The target is a bacterial ferrous iron transporter FeoA-like domain-containing protein. The site lies mainly on its strands and adjoining loops, with a contribution from a helix, and offers a mixture of nonpolar side chains, charged groups and exposed backbone.

Target sequence: MPLSFQDLPVGRDARINELGNASDRLHELGLTPGTIIRLVRVAPFGDPVEIEVRGARLCLRRSEASGIRVSLVE

Starting binder, a 77-residue minibinder: MFRRAFRELVREILRVAGDDRAARQFAEFAEEAARNGRLEWAVDLLRLAIERLEEGPFSRRDVRRLKEELRRLRRLQ

The binder meets the site through its second and third helices. All structures and effects here are computed, so each verdict comes from a model of the complex and none from an experiment. Every mutation is in the binder, and each mutant is compared with the reference, the best design up to that point, initially the starting binder.

The first mutant combines p.Phe29Tyr and p.Glu55Tyr, and predicted binding is reduced. In the reference, Phe29 rests against target Pro48 and Arg61, while Glu55 forms salt bridges with target Arg41 and Arg57. The mutant cannot be placed reliably on the target. Losing the carboxylate is a plausible cost, but its effect cannot be separated from that of the new hydroxyl at position 29.

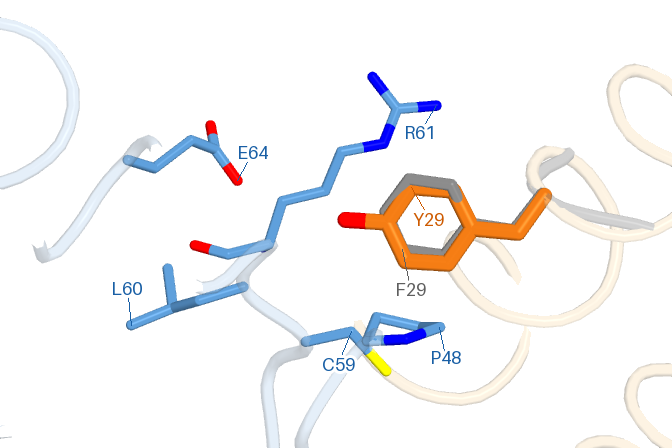
p.Phe29Tyr near target Pro48 and Arg61, overlaid on the reference pose, with the old side chain gray, the new one orange and target residues blue. Only one of the repeated predictions is pictured each time, with dashes for its possible hydrogen bonds; the description keeps to bonds found in a majority of the models.

With p.Gln25Leu, p.Asp44Ile and p.Leu48Tyr, the modelled interaction gets weaker. Gln25 originally hydrogen-bonds to the backbone of target Cys59, and Asp44 and Leu48 touch target Pro44 and Ala43, respectively. Leucine cannot supply that hydrogen bond, and tyrosine needs more room, although without a dependable pose either explanation is conjecture.

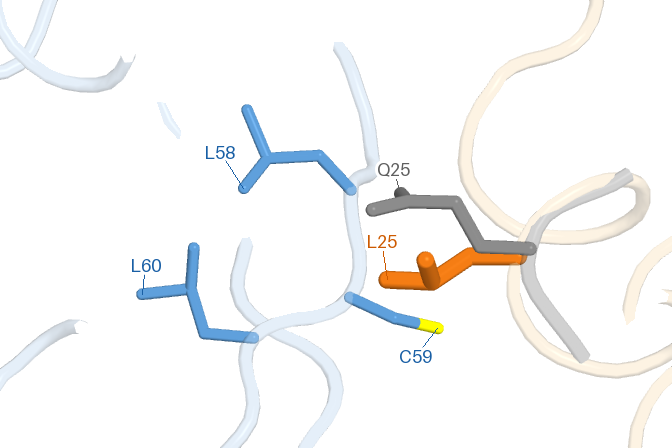
p.Gln25Leu beside target Leu58 and Cys59, overlaid on the reference pose.

For p.Phe26Val, p.Phe29Glu and p.Leu45Phe together, the predicted effect is negative. The binder's Phe26 normally covers target Glu50 and Cys59, while its Phe29 and Leu45 share target Pro48. Removing both original rings and enlarging the leucine probably disrupts this nonpolar cluster, and no clear binding arrangement emerges.

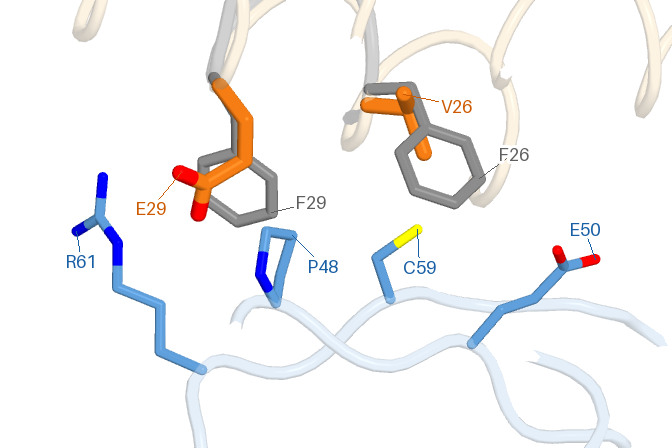
p.Phe29Glu and p.Phe26Val near target Pro48, Glu50, Cys59 and Arg61, overlaid on the reference pose.

On its own, p.Phe29Leu reduces predicted binding and leaves the binder's placement uncertain. Leucine keeps the position hydrophobic, so that property alone seems insufficient. The broad, flat phenyl ring may be better shaped to span target Pro48 and Arg61.

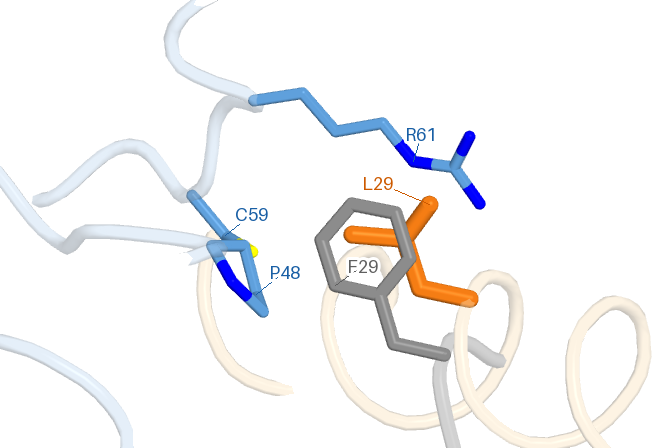
p.Phe29Leu with target Pro48, Cys59 and Arg61.

Pairing p.Glu32Asp with p.Arg52Phe weakens the modelled interaction, and the pose is unreliable. Aspartate keeps the charge with which Glu32 binds target Arg61, but has a shorter reach. Phenylalanine removes the positive charge that Arg52 holds close to target Arg57, yet any relief from repulsion is not enough to produce a net gain.

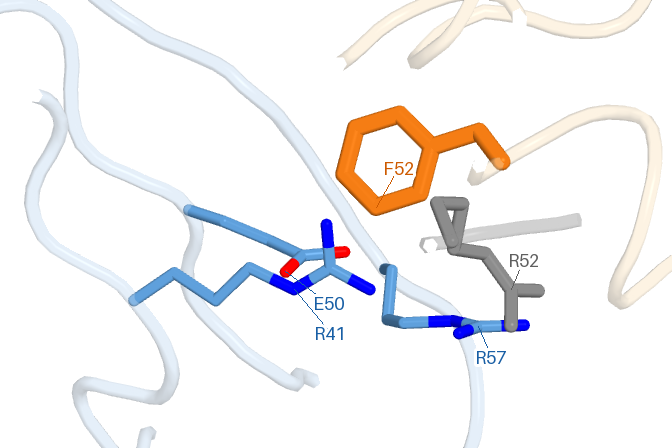
p.Arg52Phe with target Arg41, Glu50 and Arg57.

The next mutant carries p.Arg21Ser, p.Glu32Tyr and p.Glu55Tyr, and its predicted effect is negative. Serine is much shorter than Arg21, which lies against target Leu29 and Leu58. The tyrosines replace carboxylates paired with target Arg61, Arg41 and Arg57. These combined losses could explain why the model finds no convincing placement.

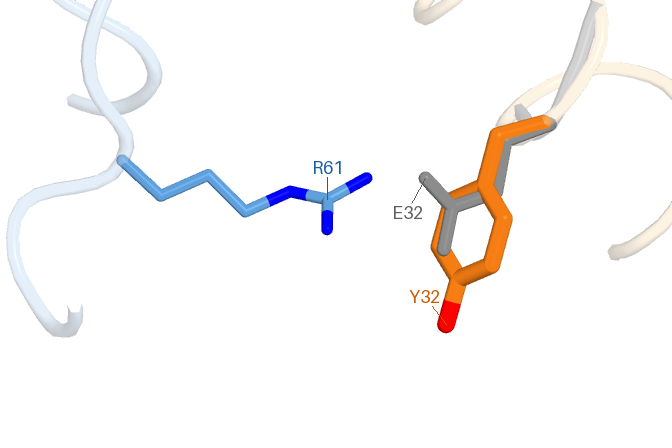
p.Glu32Tyr beside target Arg61, overlaid on the reference pose.

Predicted binding is reduced when p.Glu32Trp accompanies p.Arg38Ala, and the geometry of the complex is uncertain. The binder's Arg38 sits in a loop with no persistent target contact. Loss of the salt bridge from Glu32 to target Arg61 is therefore the more obvious suspect, though an indirect loop effect remains possible.

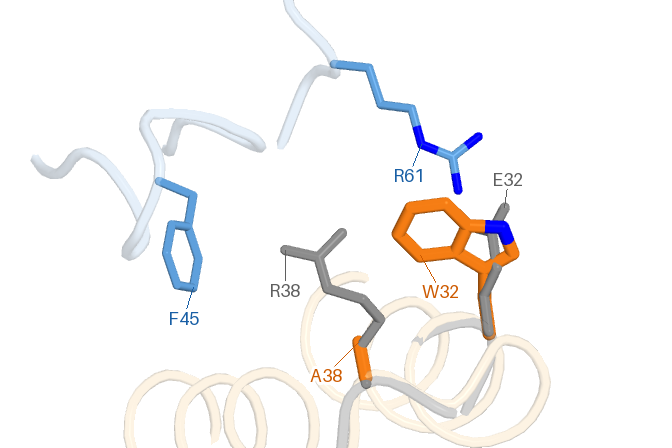
p.Glu32Trp and p.Arg38Ala with target Phe45 and Arg61, overlaid on the reference pose.

Together, p.Arg21Lys, p.Ala22Leu and p.Glu55His make the modelled interaction weaker. Ala22 nestles against target Glu50, Arg57 and Leu58, close enough for a backbone-to-backbone hydrogen bond with Arg57. Leucine may crowd that approach, while the other mutations alter the contact with target Leu29 and remove a negative charge. No trustworthy pose distinguishes these possibilities.

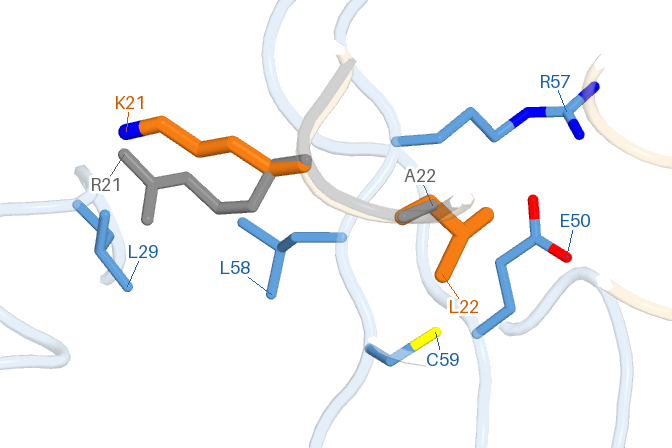
p.Ala22Leu and p.Arg21Lys near target Leu29, Arg57 and Leu58, overlaid on the reference pose.

With p.Arg38Asn, p.Glu40Arg and p.Trp41Glu, predicted binding is greatly improved. Binder positions 38 and 40 make no lasting target contact before or after, and Glu41 touches target Phe45 just as Trp41 does. The contacts thus leave the gain unexplained, and no single mutation can be credited. This mutant becomes the reference.

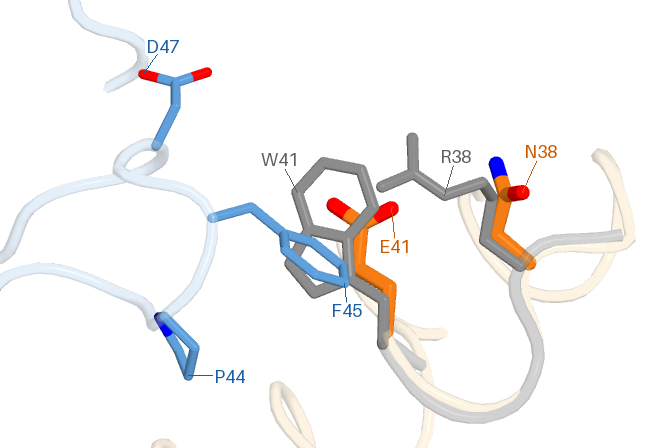
p.Trp41Glu and p.Arg38Asn with target Pro44, Phe45 and Asp47.

Introducing p.Asn38Arg and p.Glu41Tyr has a positive predicted effect. The restored Arg38 still has no stable partner on the target. Tyr41 keeps the contact with target Phe45, adds one with Pro44 and hydrogen-bonds to the backbone of Asp47. A ring tipped with a hydroxyl plausibly suits this patch by combining packing with a polar anchor, although the two mutations are not tested separately. Both are carried into the new reference, along with Arg40.

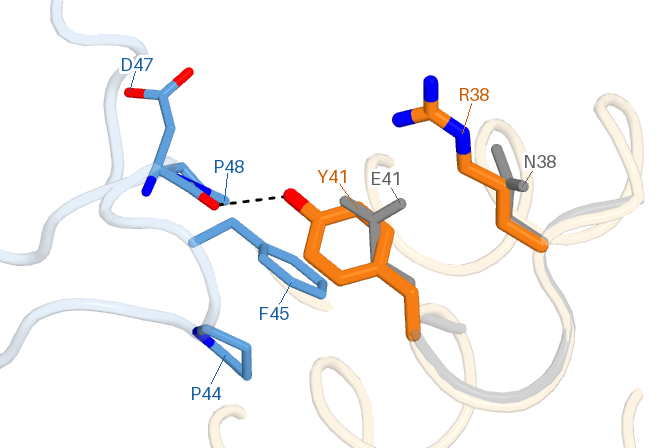
p.Glu41Tyr and p.Asn38Arg with target Pro44, Phe45, Asp47 and Pro48.

Tested alone, p.Gln25Leu makes the modelled interaction much weaker, with no well-defined pose. The glutamine amide hydrogen-bonds to the backbone of target Cys59, whereas leucine can offer only packing. This suggests that the exposed backbone needs a polar partner.

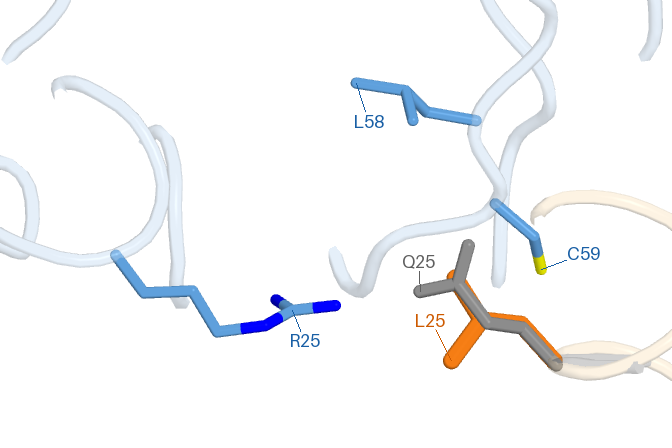
p.Gln25Leu with target Arg25, Leu58 and Cys59, overlaid on the reference pose.

The combination of p.Arg21Lys, p.Phe26Gln and p.Glu32Leu sharply reduces predicted binding. It changes the side chain against target Leu29 and Leu58, removes the ring over target Pro48, Glu50 and Cys59, and eliminates the charge facing target Arg61. The resulting placement is unreliable, and the loss cannot be apportioned.

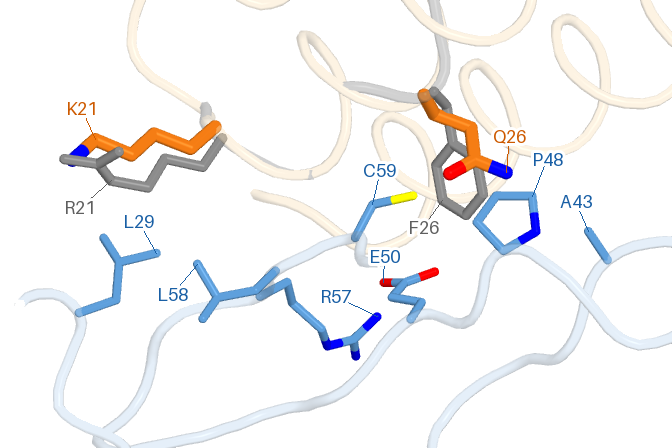
p.Phe26Gln and p.Arg21Lys near target Leu29, Pro48, Glu50 and Cys59, overlaid on the reference pose.

For p.Phe26Tyr, the modelled interaction gets stronger. Tyrosine preserves the packing on target Pro48, Glu50 and Cys59 and adds a hydrogen bond to Glu50. That bond probably outweighs two contacts lost elsewhere, those of binder Phe29 with target Cys59 and binder Leu48 with target Arg41. The reference now includes Tyr26.

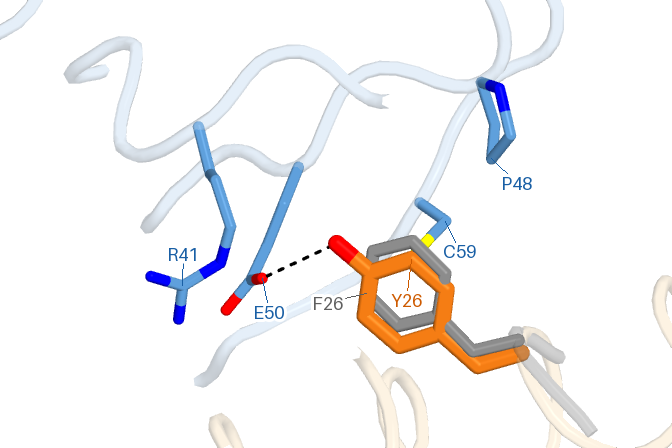
p.Phe26Tyr with target Arg41, Pro48, Glu50 and Cys59.

A mutant bearing p.Ala22Glu, p.Asp44Arg and p.Glu55Leu has a strongly negative predicted effect and no credible pose. Glutamate brings bulk and like charge toward target Glu50, and arginine lengthens the side chain beside target Pro44. Leucine removes the binder's Glu55 charge, also near target Glu50, but forfeits the salt bridges to target Arg41 and Arg57. Any of these changes could contribute.

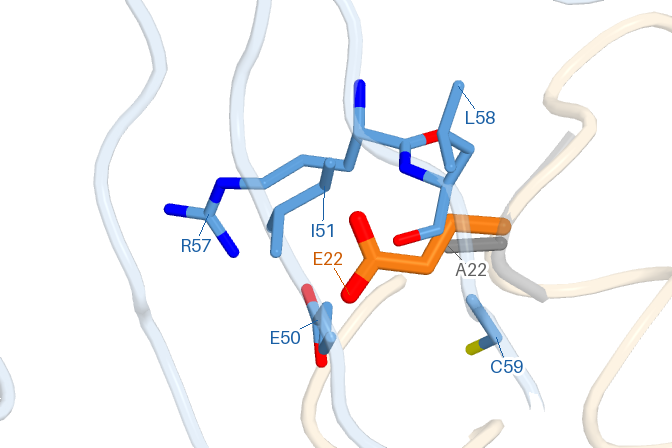
p.Ala22Glu near target Glu50, Arg57 and Leu58, overlaid on the reference pose.

Predicted binding is greatly reduced by p.Phe29His with p.Arg47His. His29 still touches target Arg61 but loses Pro48. The binder's faint contact from position 47 to target Pro44 disappears, as does Asp44's packing on that proline. A smaller, more polar ring may cover target Pro48 poorly, consistent with the leucine result, though the mutation at position 47 may share responsibility.

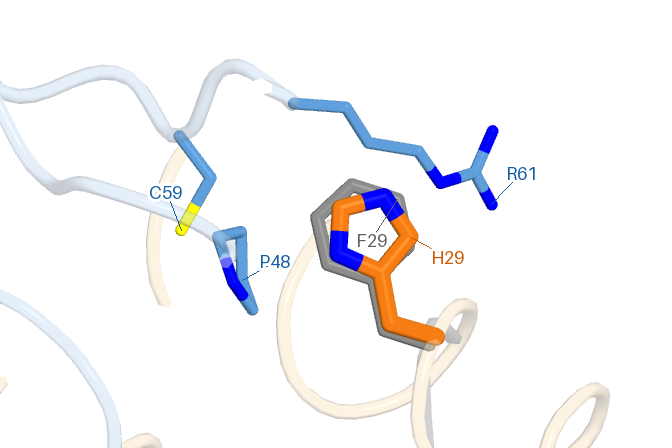
p.Phe29His with target Pro48, Cys59 and Arg61.

When p.Gln25Asn, p.Phe29Leu and p.Glu51Arg are combined, the modelled interaction is far weaker and the placement doubtful. Asparagine keeps the amide but may not reach the backbone of target Cys59. Leucine again replaces the ring on target Pro48, and arginine turns Glu51's salt bridge with target Arg41 into a potential repulsion.

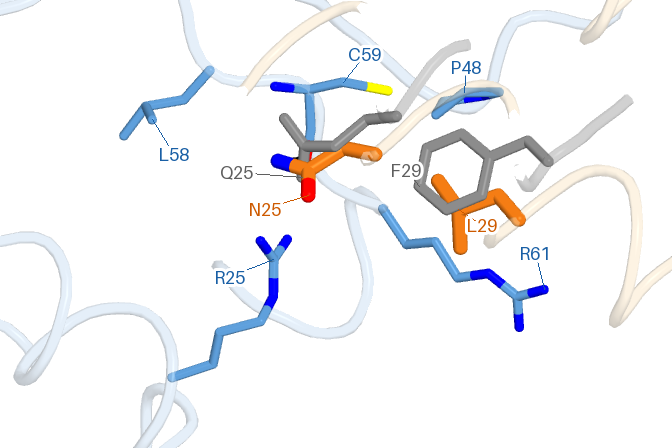
p.Gln25Asn and p.Phe29Leu near target Pro48, Cys59 and Arg61.

The single mutation p.Ala22Val has a large negative predicted effect. Valine still touches target Arg57, but the backbone hydrogen bond and the packing on target Glu50 and Leu58 are gone. Binder Arg52 also loses contact with target Arg57. The branched side chain apparently holds the chains apart, an inference consistent with the losses in mutants carrying leucine or glutamate here.

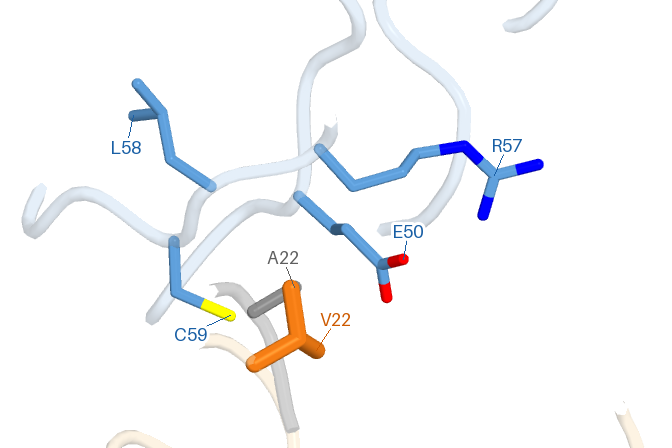
p.Ala22Val with target Glu50, Arg57, Leu58 and Cys59.

The best design overall is the reference established by p.Phe26Tyr. It differs from the starting binder by p.Phe26Tyr, p.Glu40Arg and p.Trp41Tyr. Its predicted binding is greatly improved, and its interface is modelled with confidence.

Final sequence: MFRRAFRELVREILRVAGDDRAARQYAEFAEEAARNGRLRYAVDLLRLAIERLEEGPFSRRDVRRLKEELRRLRRLQ

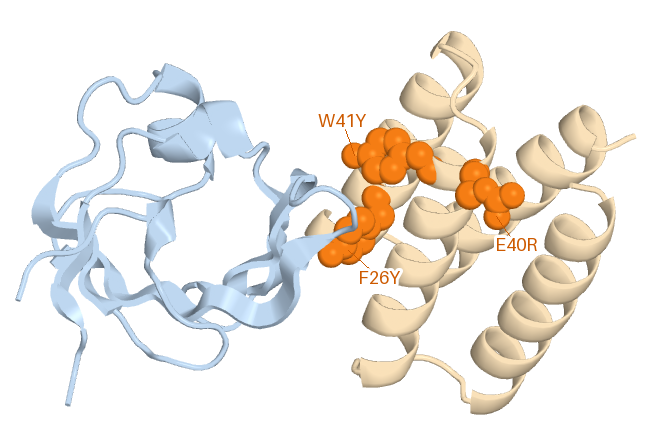
The final complex, with the target pale blue, the binder pale orange and the side chains that differ from the start shown as orange spheres.

On the binder's second helix, the predictions favor a small alanine at position 22 for close backbone approach to target Arg57, and glutamine at 25 to hydrogen-bond with the backbone of target Cys59. They favor tyrosine at 26, where the hydroxyl finds target Glu50, and phenylalanine at 29 across target Pro48 and Arg61. On the third helix, the favored design has tyrosine at 41, meeting target Phe45 and the Asp47 backbone. It also carries Arg40, whose contribution is unresolved.

Around these positions, the favored binder keeps Arg21 against the target's leucines and Leu45 and Leu48 against target Pro48 and Ala43. Its glutamates at 32, 51 and 55 pair with target arginines. Support for these residues is less direct, since they are only changed alongside others. The predictions argue against adding bulk at 22, making 25 nonpolar or giving up the phenyl ring at 29, and more tentatively against removing the negative charges that face the target's arginines.